Target, a DUF1810 domain-containing protein from Thermoplasmata (possibly a single domain of it): MADLRRFVKGYMCYFDQAVSEIRSGEQKGHWIFMVFPQMKELGYSAEAKAYGIEDRAEAEAFATNPELMDYLTGATQAILDSGHTPEEIFGYPDELKIQACATLFREVSPQTGVFNEILEKFFRGEPDTKTLELLRA

Starting binder, a 118-residue nanobody: QVQLVESGGGLVQPGGSLRLSCAASGFTFSIYSMNWYRQVPGQGLEWVTSIFEDGDIMYADSVKGRFTVSRDNPKSTVSLQMNSLKPEDTGVYYCMAYKFGPSPVRHWGQGTQVTVSS

Backbone model:
């Protein structure tokens, strides 16, 4: 079964800093991979791969974990509440990790509205098509 | 009853050192991660460092290279060696024990004051 411990460690260490920097409108720390996870195959760096979601089953396990979802939805809601865009906060191309993360969790947790809200508000409702392709495989 | 008791705080000049200790009782220490947070005047709680039950250690960027965390499972203690202290390190330092699982558990200590001032 999926071992979700790495995600809990990431949030324990970086959630408060992430929310603070999102509210200020600028990412300063190196935390995006830990706070807004994407499919592992989308990452090129060792860090992106280490904190990447392995497959649909792991994404589903993440989505059914209340502690992880509270962190993720809280950080996602902080973007919506910040008055800034993902491009302002993270810069190109890192804002695309927000699109990938939101696409992933809209698919595995469709009842959780904040992910669709991010996509509609900042990405013209467009999903990350690579994430959708990986989930179908 | 669960207790976490921090000690070792005090007044120190910039550039000095302090060693904090947190003594734990009332739970199985070895299966908890041990964490240090600080409350800086005028700000919220700030994560400082974690030493996990599996041996992993993580540091906030602001303390990396200056602070060293360690744990002694037989004695149920965690320690924080703080070197090259700066005025911005001033605050109340809390230890926190976290147990990962389907029903996660958090225990907080009462805090110990660290003041870095000329």
């Amino acid at each position: 079964m999926a071992d979700l411990r790495r995600f809990v460690k990431g949030y324990m260490c970086y959630f408060d800093q992430a929310v603070s920097e999102i509210r200020s409108g600028e990412q300063k720390g190196h935390w995006i991979f830990m706070v807004f996870p994407q499919m592992k195959e989308l990452g090129y760096s060792a860090e992106a791969k280490a904190y990447g979601i392995e497959d649909r089953a792991e994404a589903e396990a993440f989505a059914t974990n209340p502690e992880l979802m509270d962190y993720l939805t809280g950080a996602t809601q902080a973007i919506l509440d910040s008055g800034h865009t993902p491009e302002e906060i993270f810069g190109y191309p890192d804002e695309l990790k927000i699109q990938a993360c939101a696409t992933l969790f809209r698919e595995v947790s469709p009842q959780t509205g904040v992910f669709n809200e991010i996509l509609e508000k900042f990405f013209r409702g467009e999903p990350d098509t690579k994430t959708l392709e990986l989930l179908r495989a | 009853q669960v207790q976490l008791v921090e000690s070792g705080g005090g007044l120190v000049q910039p550039g000095g050192s302090l060693r904090l200790s947190c003594a734990a009782s009332g739970f199985t220490f070895s299966i908890y991660s041990m964490n240090w947070y600080r409350q800086v005047p005028g700000q919220g709680l700030e994560w400082v460092t974690s030493i996990f039950e599996d041996g992993d250690i993580m540091y906030a960027d602001s303390v990396k290279g200056r602070f060293t965390v360690s744990r002694d499972n037989p004695k149920s203690t965690v320690s924080l060696q703080m070197n090259s202290l700066k005025p911005e390190d001033t605050g109340v330092y809390y230890c926190m024990a976290y147990k990962f699982g389907p029903s996660p558990v958090r225990h907080w200590g009462q805090g110990t004051q660290v003041t870095v001032s000329s």

The site was largely helical and included target residues Arg5, Val8, Lys9, Met12, Cys13, Tyr14, Glu67 and Tyr71, along with the loop residue Leu4. The nanobody initially engaged it through CDR2, CDR3 and framework Trp47. Residues are numbered sequentially along each chain, not by an antibody scheme.

All structures and effects on binding were computed from models of the complex, and none was measured. Each candidate was made from, and compared with, the incumbent, the best design up to that point.

## Candidate 1: Asp56Ser and Phe100Leu

Asp56Ser in CDR2 with Phe100Leu in CDR3 was predicted to impair binding severely. Asp56 had formed a salt bridge with target Lys9, and Phe100 had packed against target Leu4, Arg5 and Val8. The candidate could not be placed reliably on the target, and the effects of removing the charge and the ring could not be separated.

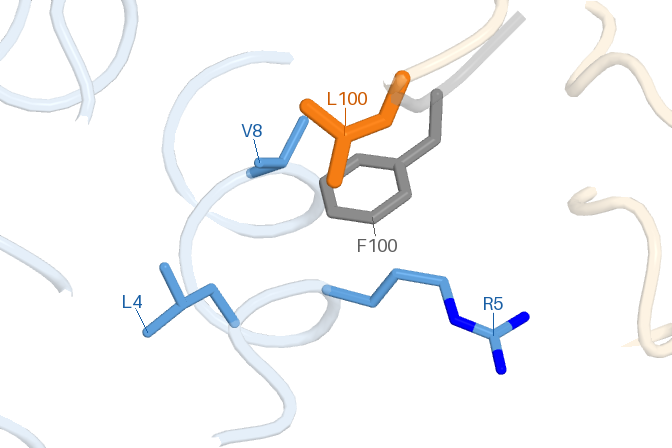
Phe100Leu beside target Leu4, Arg5 and Val8, with the old side chain in gray, the new one in orange and target residues in blue. Each close-up shows one of several predicted models, with close polar atoms joined by dashes; the discussion ignores those that don't recur across predictions.

## Candidate 2: Ser50Leu

Ser50Leu in CDR2 came out far behind in the prediction. Serine had only grazed target Cys13, yet leucine left no dependable binding pose, which suggested little room for a bulky side chain here.

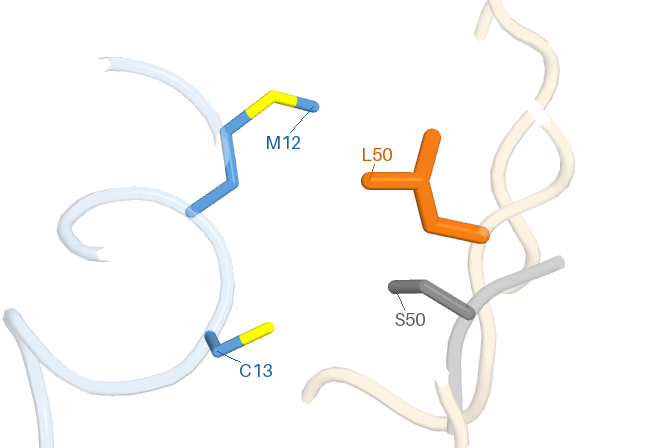
Ser50Leu near target Met12 and Cys13.

## Candidate 3: Glu53Gln

The CDR2 substitution Glu53Gln was predicted to be highly damaging. The salt bridge to target Arg5 dwindled to a marginal contact, and binder Phe52 lost its packing against target Cys13. Glutamine is similar in size to glutamate but neutral, so the charge was probably what mattered.

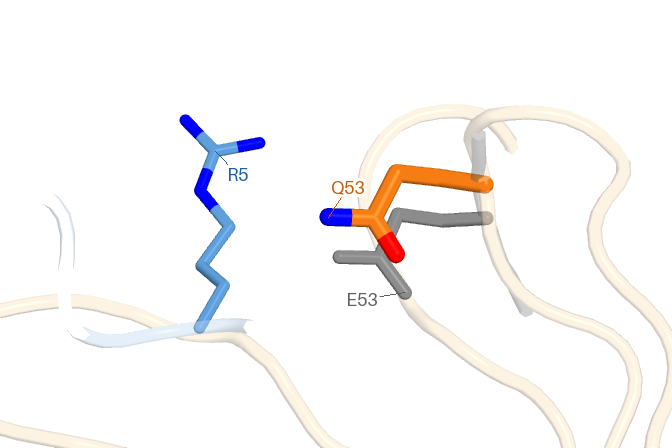
Glu53Gln next to target Arg5.

## Candidate 4: Arg106His

Arg106His in CDR3 was predicted to impair binding. Arginine had made a salt bridge with target Glu67 and a hydrogen bond to target Tyr71, whereas histidine only brushed Glu67. The shorter, mostly uncharged side chain apparently lacked the reach and charge to replace it.

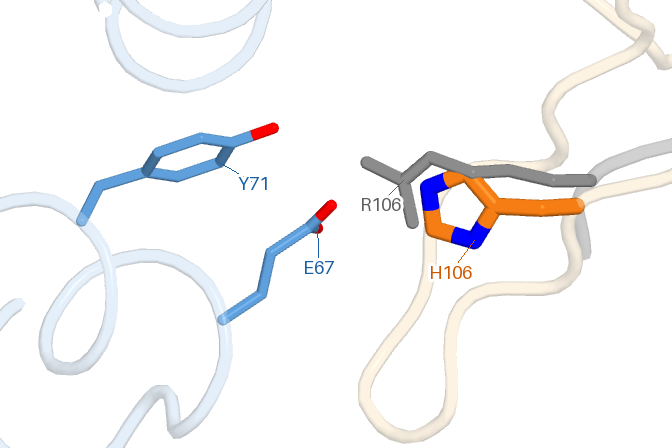
Arg106His with target Glu67 and Tyr71.

## Candidate 5: Asp56Thr and Arg106Gln

The combination of Asp56Thr and Arg106Gln fell behind the incumbent in the prediction. Thr56 kept only slight contact with target Lys9, and Gln106 engaged neither Glu67 nor Tyr71 of the target. Losing either charge could have contributed.

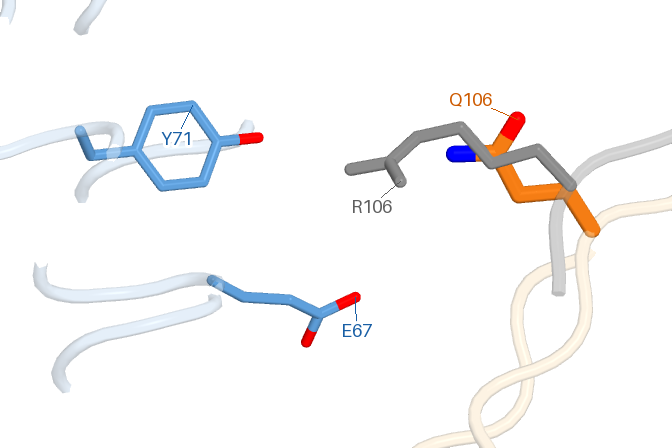
Arg106Gln with target Glu67 and Tyr71.

## Candidate 6: Asn35Ser and Asp56Asn

Asn35Ser in CDR1 with Asp56Asn was predicted to be tolerated, with no clear gain, and was not retained. Position 35 lay at the fringe of target Met12 before and after. Asn56 gave up the salt bridge to target Lys9, so that interaction appeared dispensable in this pairing, perhaps because binder Asp54 could also pair with the lysine.

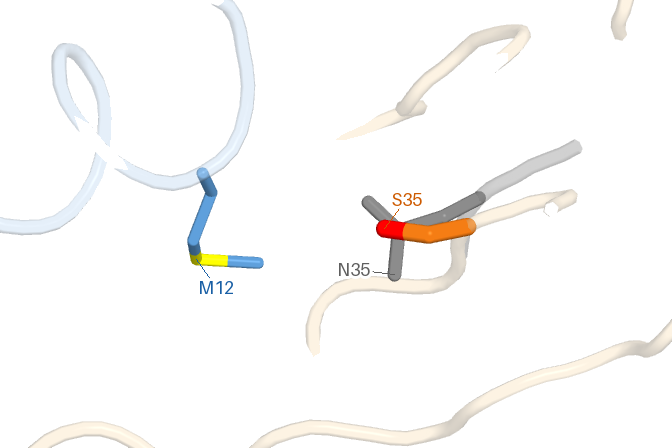
Asn35Ser beside target Met12.

## Candidate 7: Lys99Leu and Phe100Tyr

Lys99Leu and Phe100Tyr, adjacent in CDR3, were together predicted to improve binding, and this candidate became the incumbent. Neither residue at position 99 made persistent contact with the target. Tyr100 preserved the packing against target Leu4, Arg5 and Val8 and added hydrogen bonds to the backbone of Leu4 and Arg5. Its hydroxyl offered a plausible explanation, although neither substitution was tested alone.

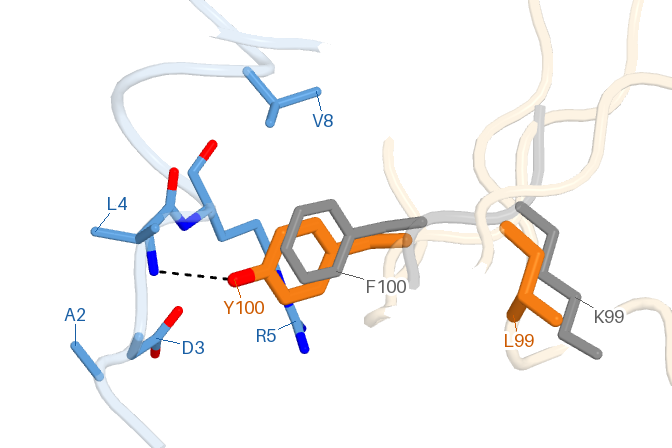
Phe100Tyr and Lys99Leu with target Ala2, Asp3, Leu4, Arg5 and Val8.

## Candidate 8: Ser50Val and Pro104Lys

Pairing Ser50Val with Pro104Lys in CDR3 was predicted to be very damaging. Ser50 had lightly touched target Cys13 and Pro104 had rested against target Glu67, but the candidate yielded no trustworthy pose. Crowding at position 50, as suspected for leucine, or loss of proline's constraint on the loop may have been responsible.

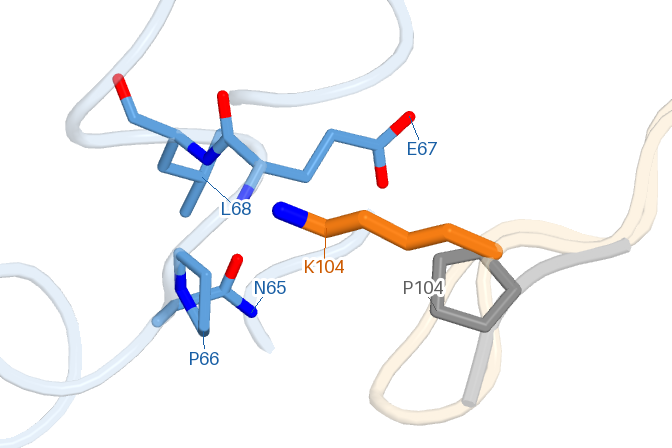
Pro104Lys, laid onto the earlier design's pose, near target Asn65, Pro66, Glu67 and Leu68.

## Candidate 9: Pro104Lys and Arg106Ile

With Pro104Lys and Arg106Ile, predicted binding was greatly impaired. Lys104 formed a salt bridge with target Glu67, while Ile106 lost arginine's hold on Glu67 and Tyr71. Binder Tyr98 also stopped packing against Glu67, and Tyr100 lost its packing and hydrogen bond with target Leu4. Relocating the positive charge thus seemed insufficient to keep CDR3 seated.

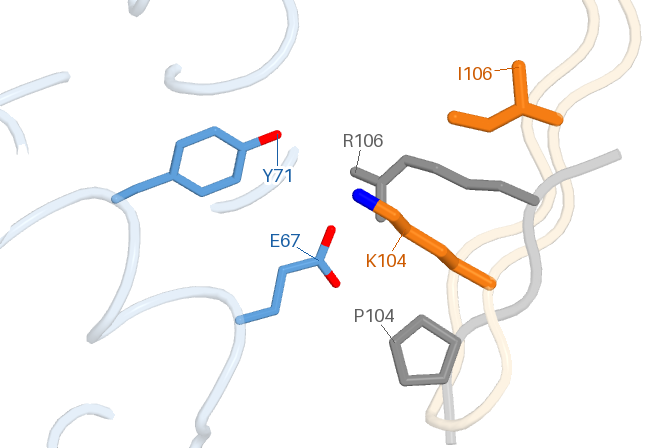
Arg106Ile and Pro104Lys with target Glu67 and Tyr71.

## Candidate 10: Tyr98His

Tyr98His in CDR3 came out about level in the prediction and was not adopted. Histidine retained the packing against target Met12 and Glu67 and the hydrogen bond to Glu67, but no longer packed on Val8. A smaller polar ring appeared to cover the essentials.

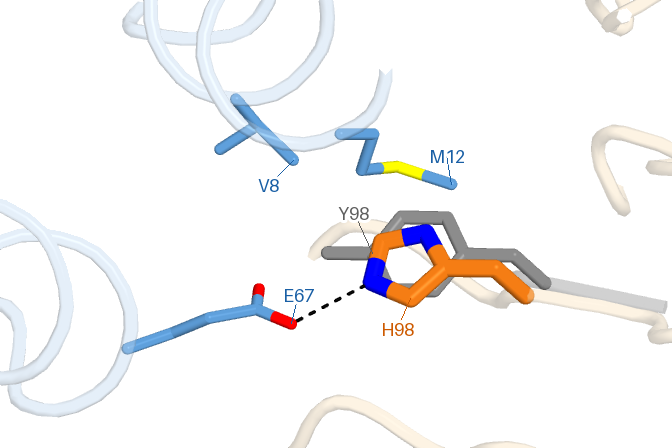
Tyr98His among target Val8, Met12 and Glu67.

## Candidate 11: Pro102Tyr and Arg106Asn

The prediction put Pro102Tyr with Arg106Asn far behind. Pro102 in CDR3 had made no lasting target contact, whereas Arg106 had engaged target Glu67 and Tyr71. No reliable complex emerged, possibly reflecting the missing charge, an altered loop shape or both.

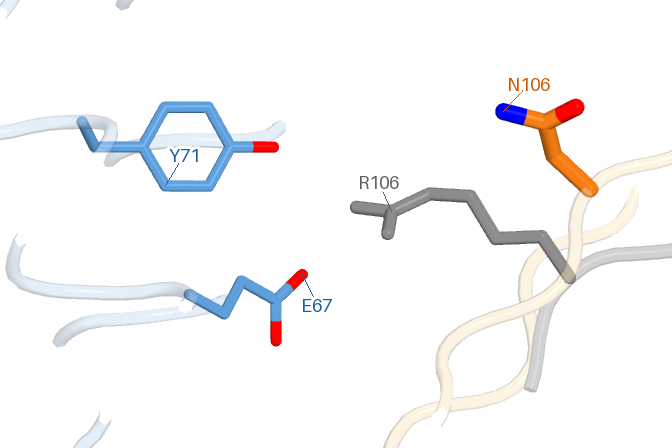
Arg106Asn with target Glu67 and Tyr71.

## Candidate 12: Asp56Glu

Asp56Glu was predicted to leave binding essentially unchanged and was not kept. The longer acid maintained the salt bridge to target Lys9. Binder Arg106 lost its hydrogen bond to target Tyr71, which hinted that this bond was of minor importance.

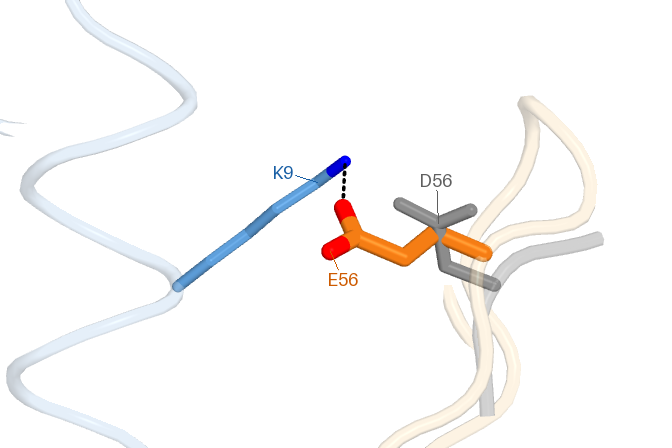
Asp56Glu facing target Lys9.

## Candidate 13: Pro104Asp and Arg106Leu

A large impairment was predicted for Pro104Asp with Arg106Leu. Both original residues had contacted target Glu67, and without them the binder had no well-defined placement. Introducing an acid near Glu67 while removing its positive partner would be expected to cause repulsion, though the individual contributions were unresolved.

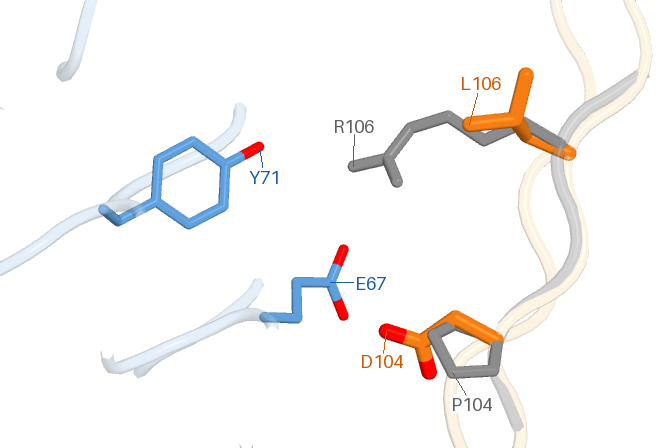
Arg106Leu and Pro104Asp, laid onto the earlier design's pose, with target Glu67 and Tyr71.

## Candidate 14: Met58Phe

Met58Phe in CDR2 was predicted to be advantageous and gave a new incumbent. Both residues packed against target Cys13 and Tyr14, so the contacts alone did not explain the gain. A rigid aromatic ring may have fitted this nonpolar patch better than flexible methionine. The hydrogen bond from binder Arg106 to target Tyr71 was lost here too.

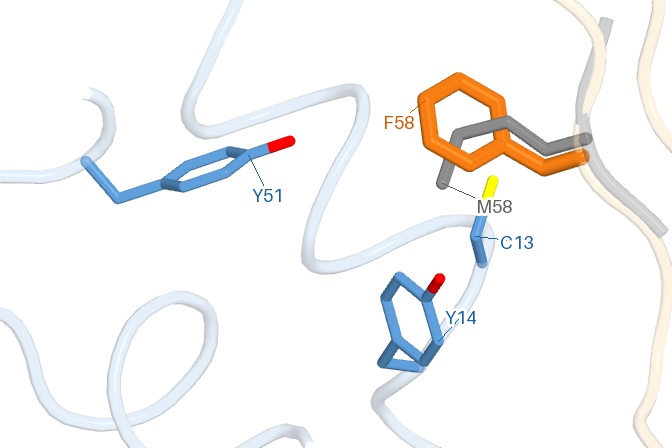
Met58Phe with target Cys13, Tyr14 and Tyr51.

## Candidate 15: Asp54Tyr

Asp54Tyr in CDR2 came out far behind in the prediction. Aspartate had formed a salt bridge with target Lys9, and tyrosine left no credible pose. The lost charge, the added bulk or both may have disrupted the fit.

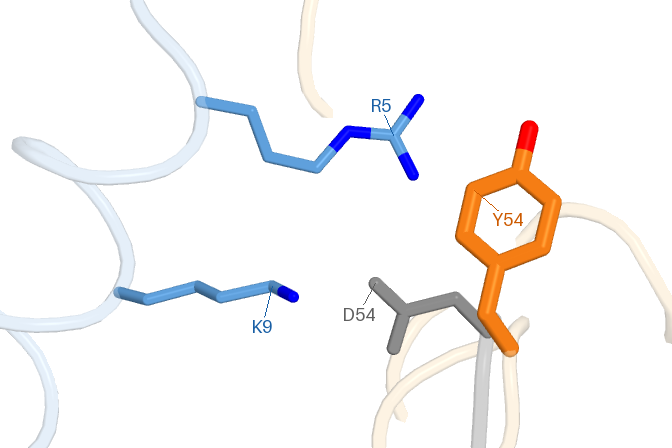
Asp54Tyr, laid onto the earlier design's pose, near target Arg5 and Lys9.

## Overall best design

Candidate 14 was the best design, carrying Met58Phe, Lys99Leu and Phe100Tyr. It came out far ahead of the starting nanobody in the prediction, with a confidently modelled interface.

Final sequence: QVQLVESGGGLVQPGGSLRLSCAASGFTFSIYSMNWYRQVPGQGLEWVTSIFEDGDIFYADSVKGRFTVSRDNPKSTVSLQMNSLKPEDTGVYYCMAYLYGPSPVRHWGQGTQVTVSS

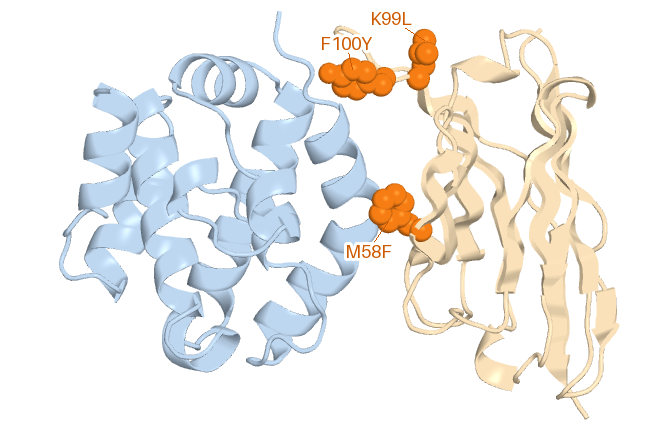
The final complex, with the target in pale blue, the binder in pale orange and side chains that differ from the start as orange spheres.

## What the target wants from a binder

The predictions favored acids in CDR2 facing the target's basic residues, particularly Glu53 for Arg5 and Asp54 for Lys9. Binder position 56 was more permissive, accepting glutamate or, alongside Asn35Ser, asparagine. Opposite target Glu67 they favored Arg106, whose salt bridge appeared to matter more than its hydrogen bond to Tyr71.

Aromatic side chains carried the modelled packing. Binder Trp47, Phe52 and Phe58 covered target Cys13, with Phe58 extending to Tyr14. A polar ring at position 98, tyrosine or histidine, suited target Met12 and Glu67. Tyr100, introduced with Leu99, lay against target Leu4, Arg5 and Val8 and kept a hydrogen bond to the Leu4 backbone in the final model.

The predictions disfavored neutralizing Glu53, placing tyrosine at position 54, enlarging Ser50 and replacing Arg106. Candidates lacking Pro102 or Pro104 also fared poorly, but always carried another substitution, so the case for keeping those prolines was less certain.